# Point mutations in a nanobody directed at a bacterial aldolase

The target was a putative bacterial 4-hydroxy-4-methyl-2-oxoglutarate aldolase with the sequence: MPDSVVIASLKQFDTPTICNALELVVPERRAEGFTTQPFFCHDPLLAPMVGYARTAKIRAATPSGRSREDDLSVRIGYFKHVAEAPRPTVTVIEDIDNPVGFGAHWGEVNSNVHKGLGSVGTVTNGSIRDTDMWAKGFGALAGSVGPSHGWIHVVEYGIPVEVHGMAVAPGDLIHADHHGAVVVPHTAAKAIKDAVERLTKAEERLIGASQQDDFDIEHLVAILDPAGRDH

The starting binder was a nanobody (VHH) with the sequence: QVQLQESGGGLVQPGGSLRLSCAASGFTFIVSSMYWVRQAPEKGLEWVSTIKDGGDLAYYKESVKGRFTVSRDNAKNTLYLQMNSLKPEDAAQYYCATGLGRNSPDLYKYRGQGTQVTVSS

A model of the two together, with the target as the first chain:
Amino acid sequence: MPDSVVIASLKQFDTPTICNALELVVPERRAEGFTTQPFFCHDPLLAPMVGYARTAKIRAATPSGRSREDDLSVRIGYFKHVAEAPRPTVTVIEDIDNPVGFGAHWGEVNSNVHKGLGSVGTVTNGSIRDTDMWAKGFGALAGSVGPSHGWIHVVEYGIPVEVHGMAVAPGDLIHADHHGAVVVPHTAAKAIKDAVERLTKAEERLIGASQQDDFDIEHLVAILDPAGRDH
Amino acid sequence: QVQLQESGGGLVQPGGSLRLSCAASGFTFIVSSMYWVRQAPEKGLEWVSTIKDGGDLAYYKESVKGRFTVSRDNAKNTLYLQMNSLKPEDAAQYYCATGLGRNSPDLYKYRGQGTQVTVSS
């Protein structure tokens, strides 16, 4: 399990940078473990969400079919799952409705309650509402914005989910910002900072060269292929 | 090639205990999240537990929480499931699984042949 210093350090990098670092640190996972469909992000200037996944599947288009007592029990169990250590957490919600996002799980009340339970934000293919009254500092990546919660209920919690092409098991380390989300393997987390520093130096060199008045295709080729020799 | 082999199933009375083992080879075990899944007759595959890569964190389906304990021995490439206070609804074929790498889209892409757990009085 990554220590809290490592977790905090990941917040200084955007999610694309984390994805690039993971290609270096975990090359066997190339082209996996990240979201492939866009999100609505309520505050794209907010720092990245970094935390351990707490998971649920939701539905809103039809009633749960459970008694009031069973619905309450599931809801309490869900919040207990959200509140579990280790923290910080990211709440990852798979909306299983058709259409997806039929009813909003997230709004003013839920963003504040989850933040109070140690969650730093949410990643969902479902919808959110109350974006003007959202809990301060609580992140959101949502499939859509919608005005009603419908028959919103938790179907099951603490189980594997999939959101926009990203498979998430409970306790997965999530990194997310306005670009989307990626799962960071626990054993890879401590190596990310050094990998980012290596990649950033190479990228800065190329960007800097491209901004010079004398930059041309030959300069680019020399940077991309420093061996420069006929193959 | 990826190989997973479950063992340790059997017949037990309600309230009894069993310990399942899963021997793994053909992939880098310590950097892989491992799963226990089960399948009762004429039912779909049901997730039971996850143990994260590195081995420090485990997660459980609510119905088995407090009764089942997943663990791993990274030196022996072996996954375990300790099942206590077994109930008739726990009867199933149990599989250990992995998606390979750390976060495959198919979490259960690789599974063994399974081991049968039967709970009857």

The site consisted mainly of target strands and loops spanning E156–P160 and A167–D172, together with P185 and the helical residues H186 and T187. The binder's CDR2 lay against target P170–D172 and P185–T187, where binder K52 formed a salt bridge with target D172. In the binder's framework, W47 covered target G158–P160 and K61 paired with target E156, while CDR3 reached target P160 and A167. Residues are numbered sequentially along each chain, without an antibody numbering scheme.

All structures, and every gain, loss or lack of change, were estimated by computation rather than measured. Each mutant was made from, and compared with, the best design so far, termed the incumbent.

1. L57→P, in CDR2, gave a poorer predicted binder than the starting design. The leucine had rested against target M1, P86 and H186, whereas the mutant could not be placed on the target with confidence. Proline has a shorter reach and restricts the backbone, so it may have both removed packing and distorted the loop.

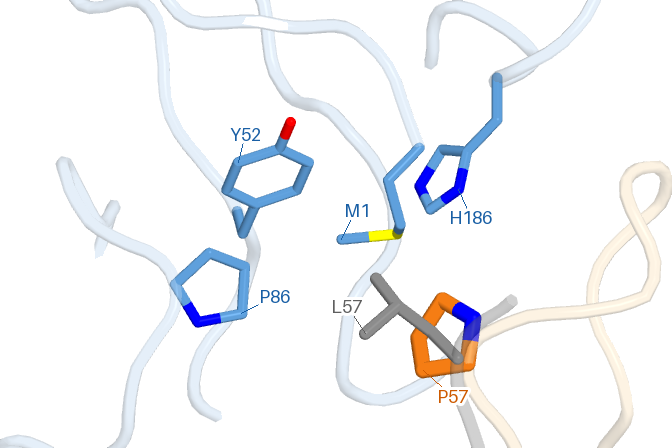
L57→P beside target M1, Y52, P86 and H186, with the old side chain in gray, the new one in orange and target residues in blue. Throughout, dashed lines are the polar contacts of just the one model drawn; the text follows the consensus of the predictions, so the two can differ.

2. N103→M, in CDR3, produced a predicted loss. The asparagine had only grazed target E32 and G33, and no reliable arrangement emerged for the mutant. A longer, nonpolar side chain may have been ill suited to this polar edge, although such light contact explained little.

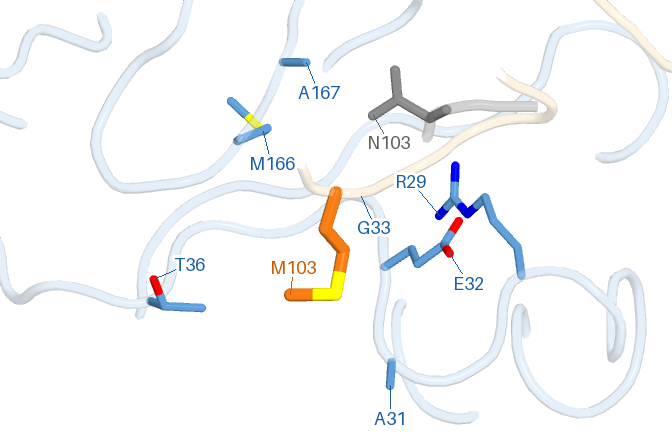
N103→M laid onto the earlier design's pose, near target R29, E32, G33 and M166.

3. With S32→R in CDR1, the nanobody was a poorer predicted binder. The serine had made no persistent contact with the target, and the mutant's placement was uncertain. The contacts therefore did not account for the result, though arginine's bulk or charge may have been hard to accommodate.

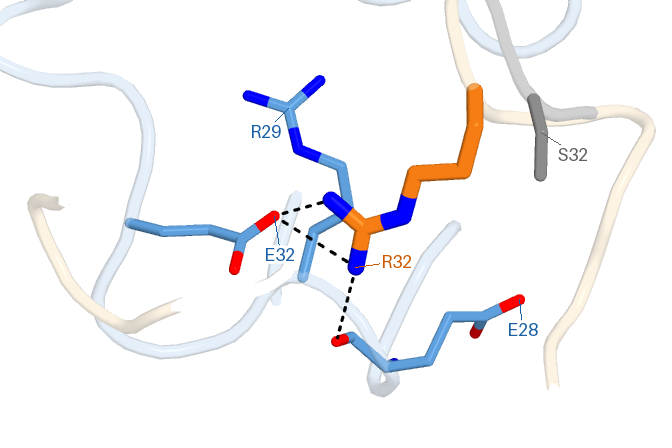
S32→R with target E28, R29 and E32.

4. The CDR2 mutation D56→N led to a predicted loss. The aspartate had lain against target M1 and hydrogen-bonded to its backbone; the mutant gave no dependable model of the complex. Since asparagine is nearly the same size, the missing charge or altered hydrogen bonding was a likelier cause than crowding.

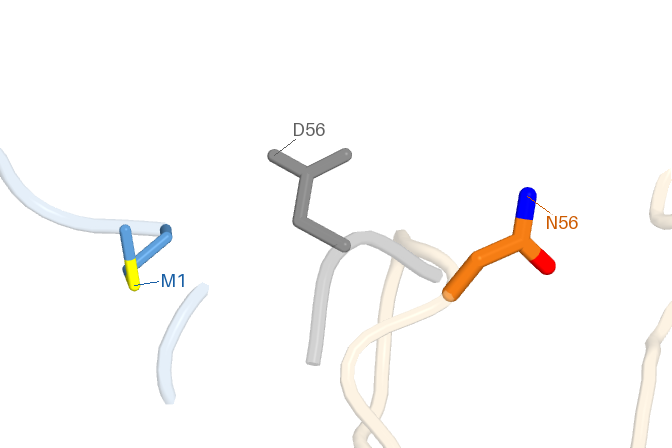
D56→N next to target M1.

5. N103→R made a poorer predicted binder. The asparagine's faint contact with target E32 and G33 gave way to an unresolved binding mode, with no evidence that arginine paired with the nearby glutamate. Methionine and arginine differ in charge but are both longer than asparagine, which suggested limited room at this CDR3 position.

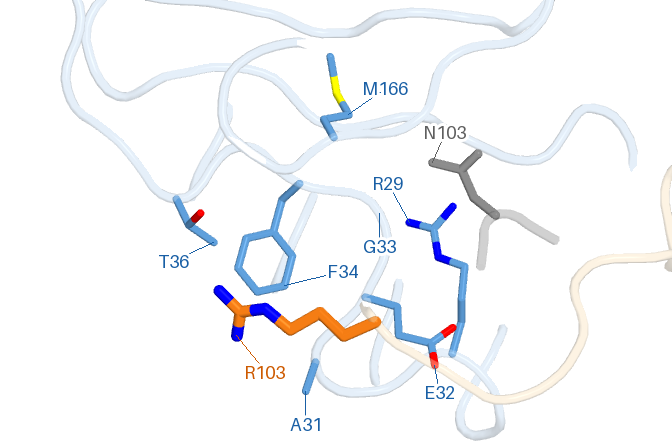
R at binder position 103 (N103→R) laid onto the earlier design's pose, among target R29, E32, G33 and F34.

6. A predicted loss followed Y59→L in CDR2. The tyrosine had lain on target P170 and G171, and the mutant had no well-defined position. Proline and glycine offer a surface suited to a flat aromatic ring, which a shorter, branched leucine probably could not cover as well.

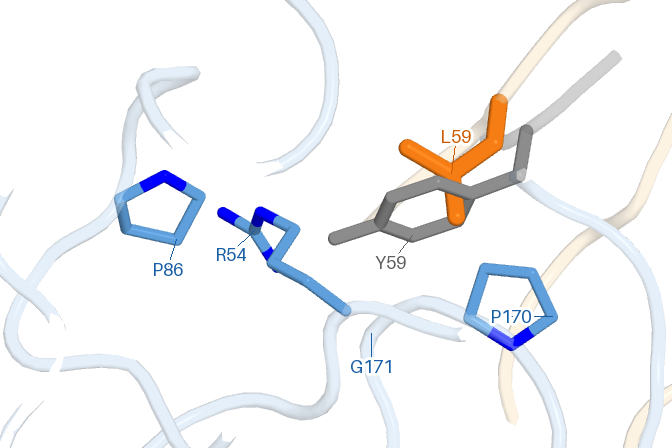
Y59→L with target R54, P86, P170 and G171.

7. Y108→H, in CDR3, yielded a poorer predicted binder. The tyrosine had only brushed target P160, and the histidine's contacts could not be established. So marginal a contact did not explain the result; the larger ring may instead have helped to support the binder's own loop.

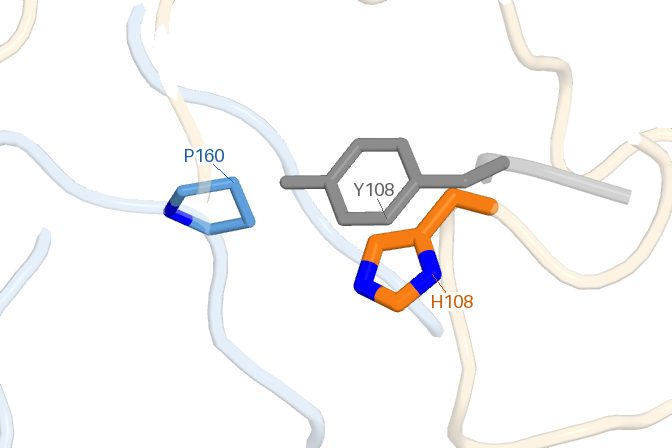
Y108→H beside target P160.

8. D53→R, in CDR2, brought a predicted loss. The aspartate had fitted against target P185, H186 and T187, hydrogen-bonding to the backbone of the last two and to the T187 side chain. The mutant could not be positioned reliably. A carboxylate suits the exposed backbone NH groups at the start of a helix, whereas arginine is a long, positive donor and presumably could not serve in its place.

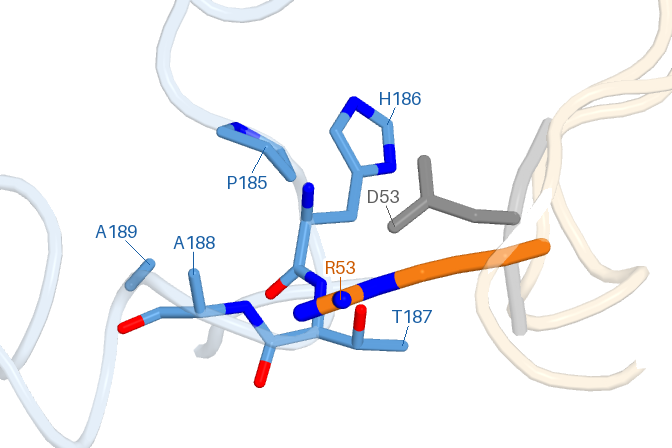
D53→R laid onto the earlier design's pose, against target P185–A189.

9. The D53→H mutant was also a poorer predicted binder. Its placement was too uncertain to show any replacement for the aspartate's hydrogen bonds to target H186 and T187. Histidine can accept a hydrogen bond, but its bulky, mostly neutral ring seemed unlikely to reproduce a network built on two carboxylate oxygens.

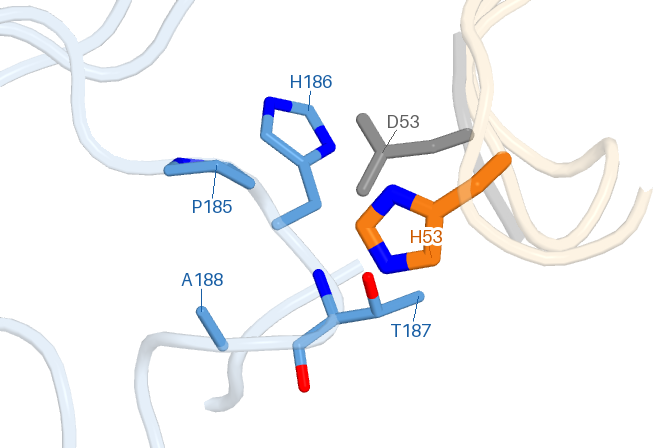
D53→H superimposed on the earlier design's pose, with target P185, H186, T187 and A188.

10. Y59→D resulted in a predicted loss. The mutation removed the ring that had covered target P170 and G171, and no trustworthy complex was obtained. Burying a charge there would probably be costly, but as nonpolar leucine had also fared worse, the absence of the tyrosine ring was the simpler shared explanation.

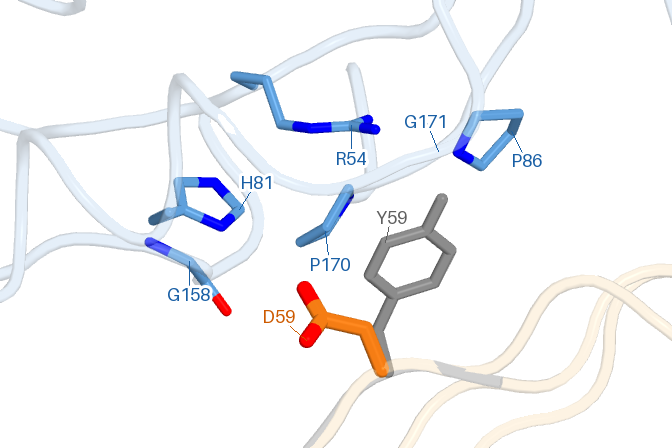
Y59→D laid onto the earlier design's pose, near target R54, P86, P170 and G171.

11. Introducing L57→F gave a poorer predicted binder. Leucine had fitted among target M1, P86 and H186, while the phenylalanine's position remained in doubt. Taken with the proline mutant, this suggested that nonpolar character was not enough and that leucine's size and shape mattered.

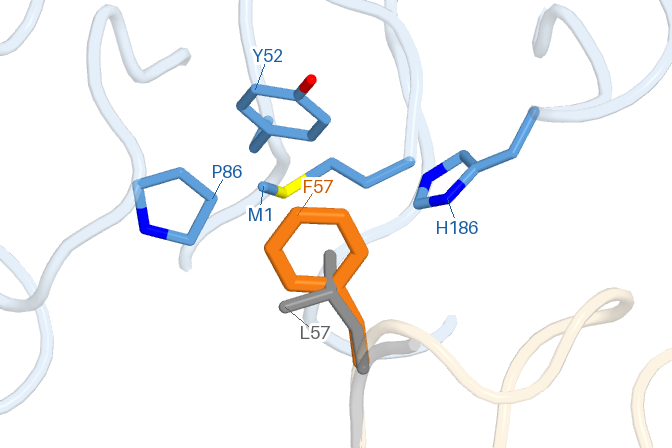
L57→F superimposed on the earlier design's pose, with target M1, Y52, P86 and H186.

12. For L107→H, in CDR3, the outcome was a predicted loss. The leucine had sat on target P160 and A167, and the mutant lacked a credible binding geometry. These residues form a small nonpolar patch, which probably suited an aliphatic side chain better than a polar imidazole.

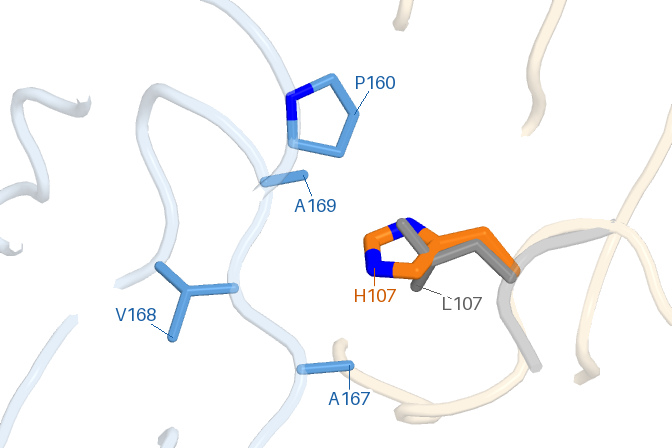
L107→H laid onto the earlier design's pose, beside target P160, A167, V168 and A169.

13. D53→S was a poorer predicted binder, and the starting design remained the incumbent. No secure model showed serine taking over the hydrogen bonds to target H186 and T187. Because serine is small, bulk alone could not explain all three substitutions at this position; their common feature was removal of the carboxylate.

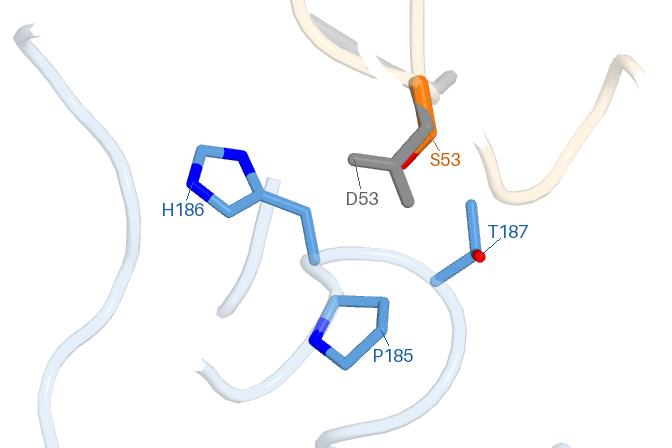
D53→S with target P185, H186 and T187.

14. R102→G, in CDR3, produced a large predicted gain, and the mutant became the incumbent. The arginine had made no lasting contact with the target. Glycine lightly touched target E32, G33, M166 and A167, and the neighbouring binder residue N103 now settled against target E32. Removing a long, unengaged side chain, or freeing the backbone, plausibly allowed the loop to approach more closely.

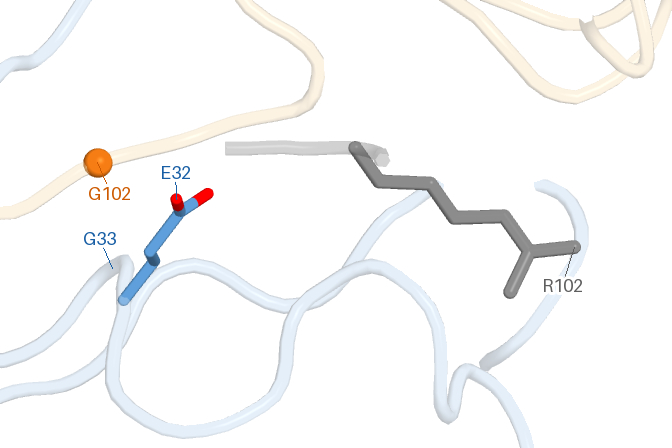
R102→G with the old binder laid onto the new pose, near target E32 and G33.

15. Adding S33→N in CDR1 caused a large predicted loss, and the mutation was not retained. Where serine had lacked any stable contact, asparagine hydrogen-bonded to target D172, and binder T28 gained packing and a hydrogen bond with target E28. However, binder D53 lost its packing against target T187. The new bonds may have come at the expense of the CDR2 fit, or interfered with binder K52 as the partner of target D172.

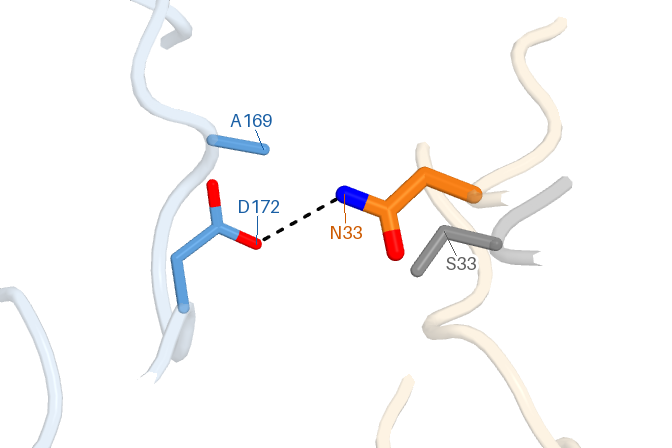
S33→N beside target A169 and D172.

16. V31→N, in CDR1, gave a far better predicted binder than the R102→G incumbent and replaced it. Valine had skimmed target E28 and T187; asparagine kept only the light contact with T187, and binder D53 no longer rested on target P185. These changes did not explain the gain. A polar amide may simply have suited this edge of the interface better than a nonpolar valine.

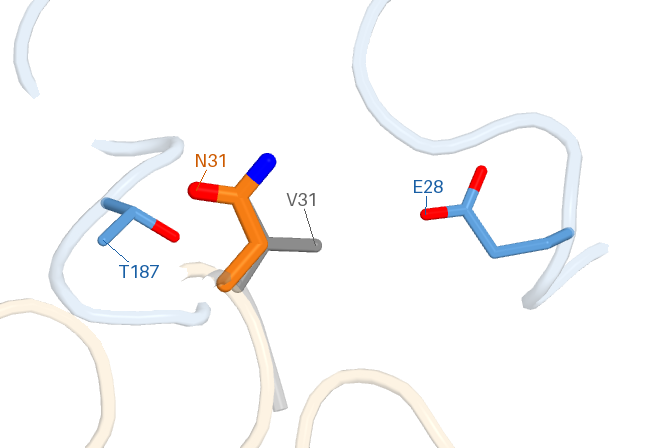
V31→N with target E28 and T187.

The best design overall carried V31→N + R102→G and was a far better predicted binder than the starting nanobody, with a confidently modelled interface.

Its sequence was: QVQLQESGGGLVQPGGSLRLSCAASGFTFINSSMYWVRQAPEKGLEWVSTIKDGGDLAYYKESVKGRFTVSRDNAKNTLYLQMNSLKPEDAAQYYCATGLGGNSPDLYKYRGQGTQVTVSS

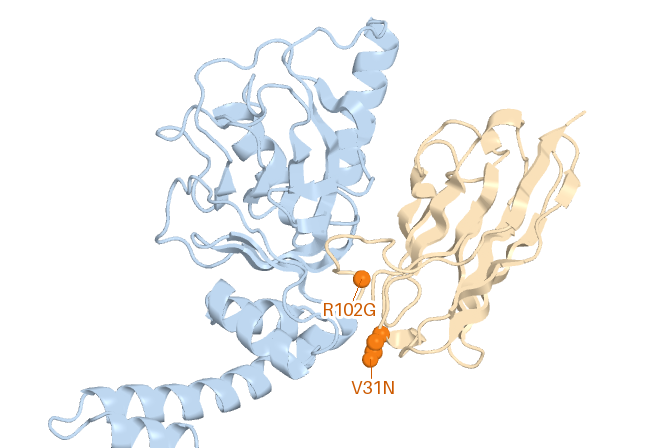
The whole final complex, with the target in pale blue, the binder in pale orange and the side chains that differ from the start as orange spheres.

In the final model, CDR3 engaged the target loop around E32. Binder N103 formed a backbone-to-backbone hydrogen bond with target G33 and lay against target V183, while binder P105 and K109 met target E32 through packing and a salt bridge, respectively. In the binder's framework, W47 still covered target G158–P160, K61 paired with target E156, and E62 hydrogen-bonded to target Y157. These framework residues, like binder K52, P105 and K109, were never mutated, so their importance was inferred from contacts alone.

Taken together, the predictions favored a binder with aspartate at 53 for the helix start at target H186 and T187, alongside lysine at 52 for target D172. They favored tyrosine at binder position 59 over target P170 and G171, and leucines at 57 and 107 against target P86 and P160, respectively. At the binder's margins they preferred glycine at 102 and asparagine at 31, with D56 and Y108 left unchanged. The binder changes to avoid, each tested in only one background, were larger side chains at 32, 33 and 103, a polar ring at 107, proline or phenylalanine at 57, and removal of either the ring at 59 or the carboxylate at 53.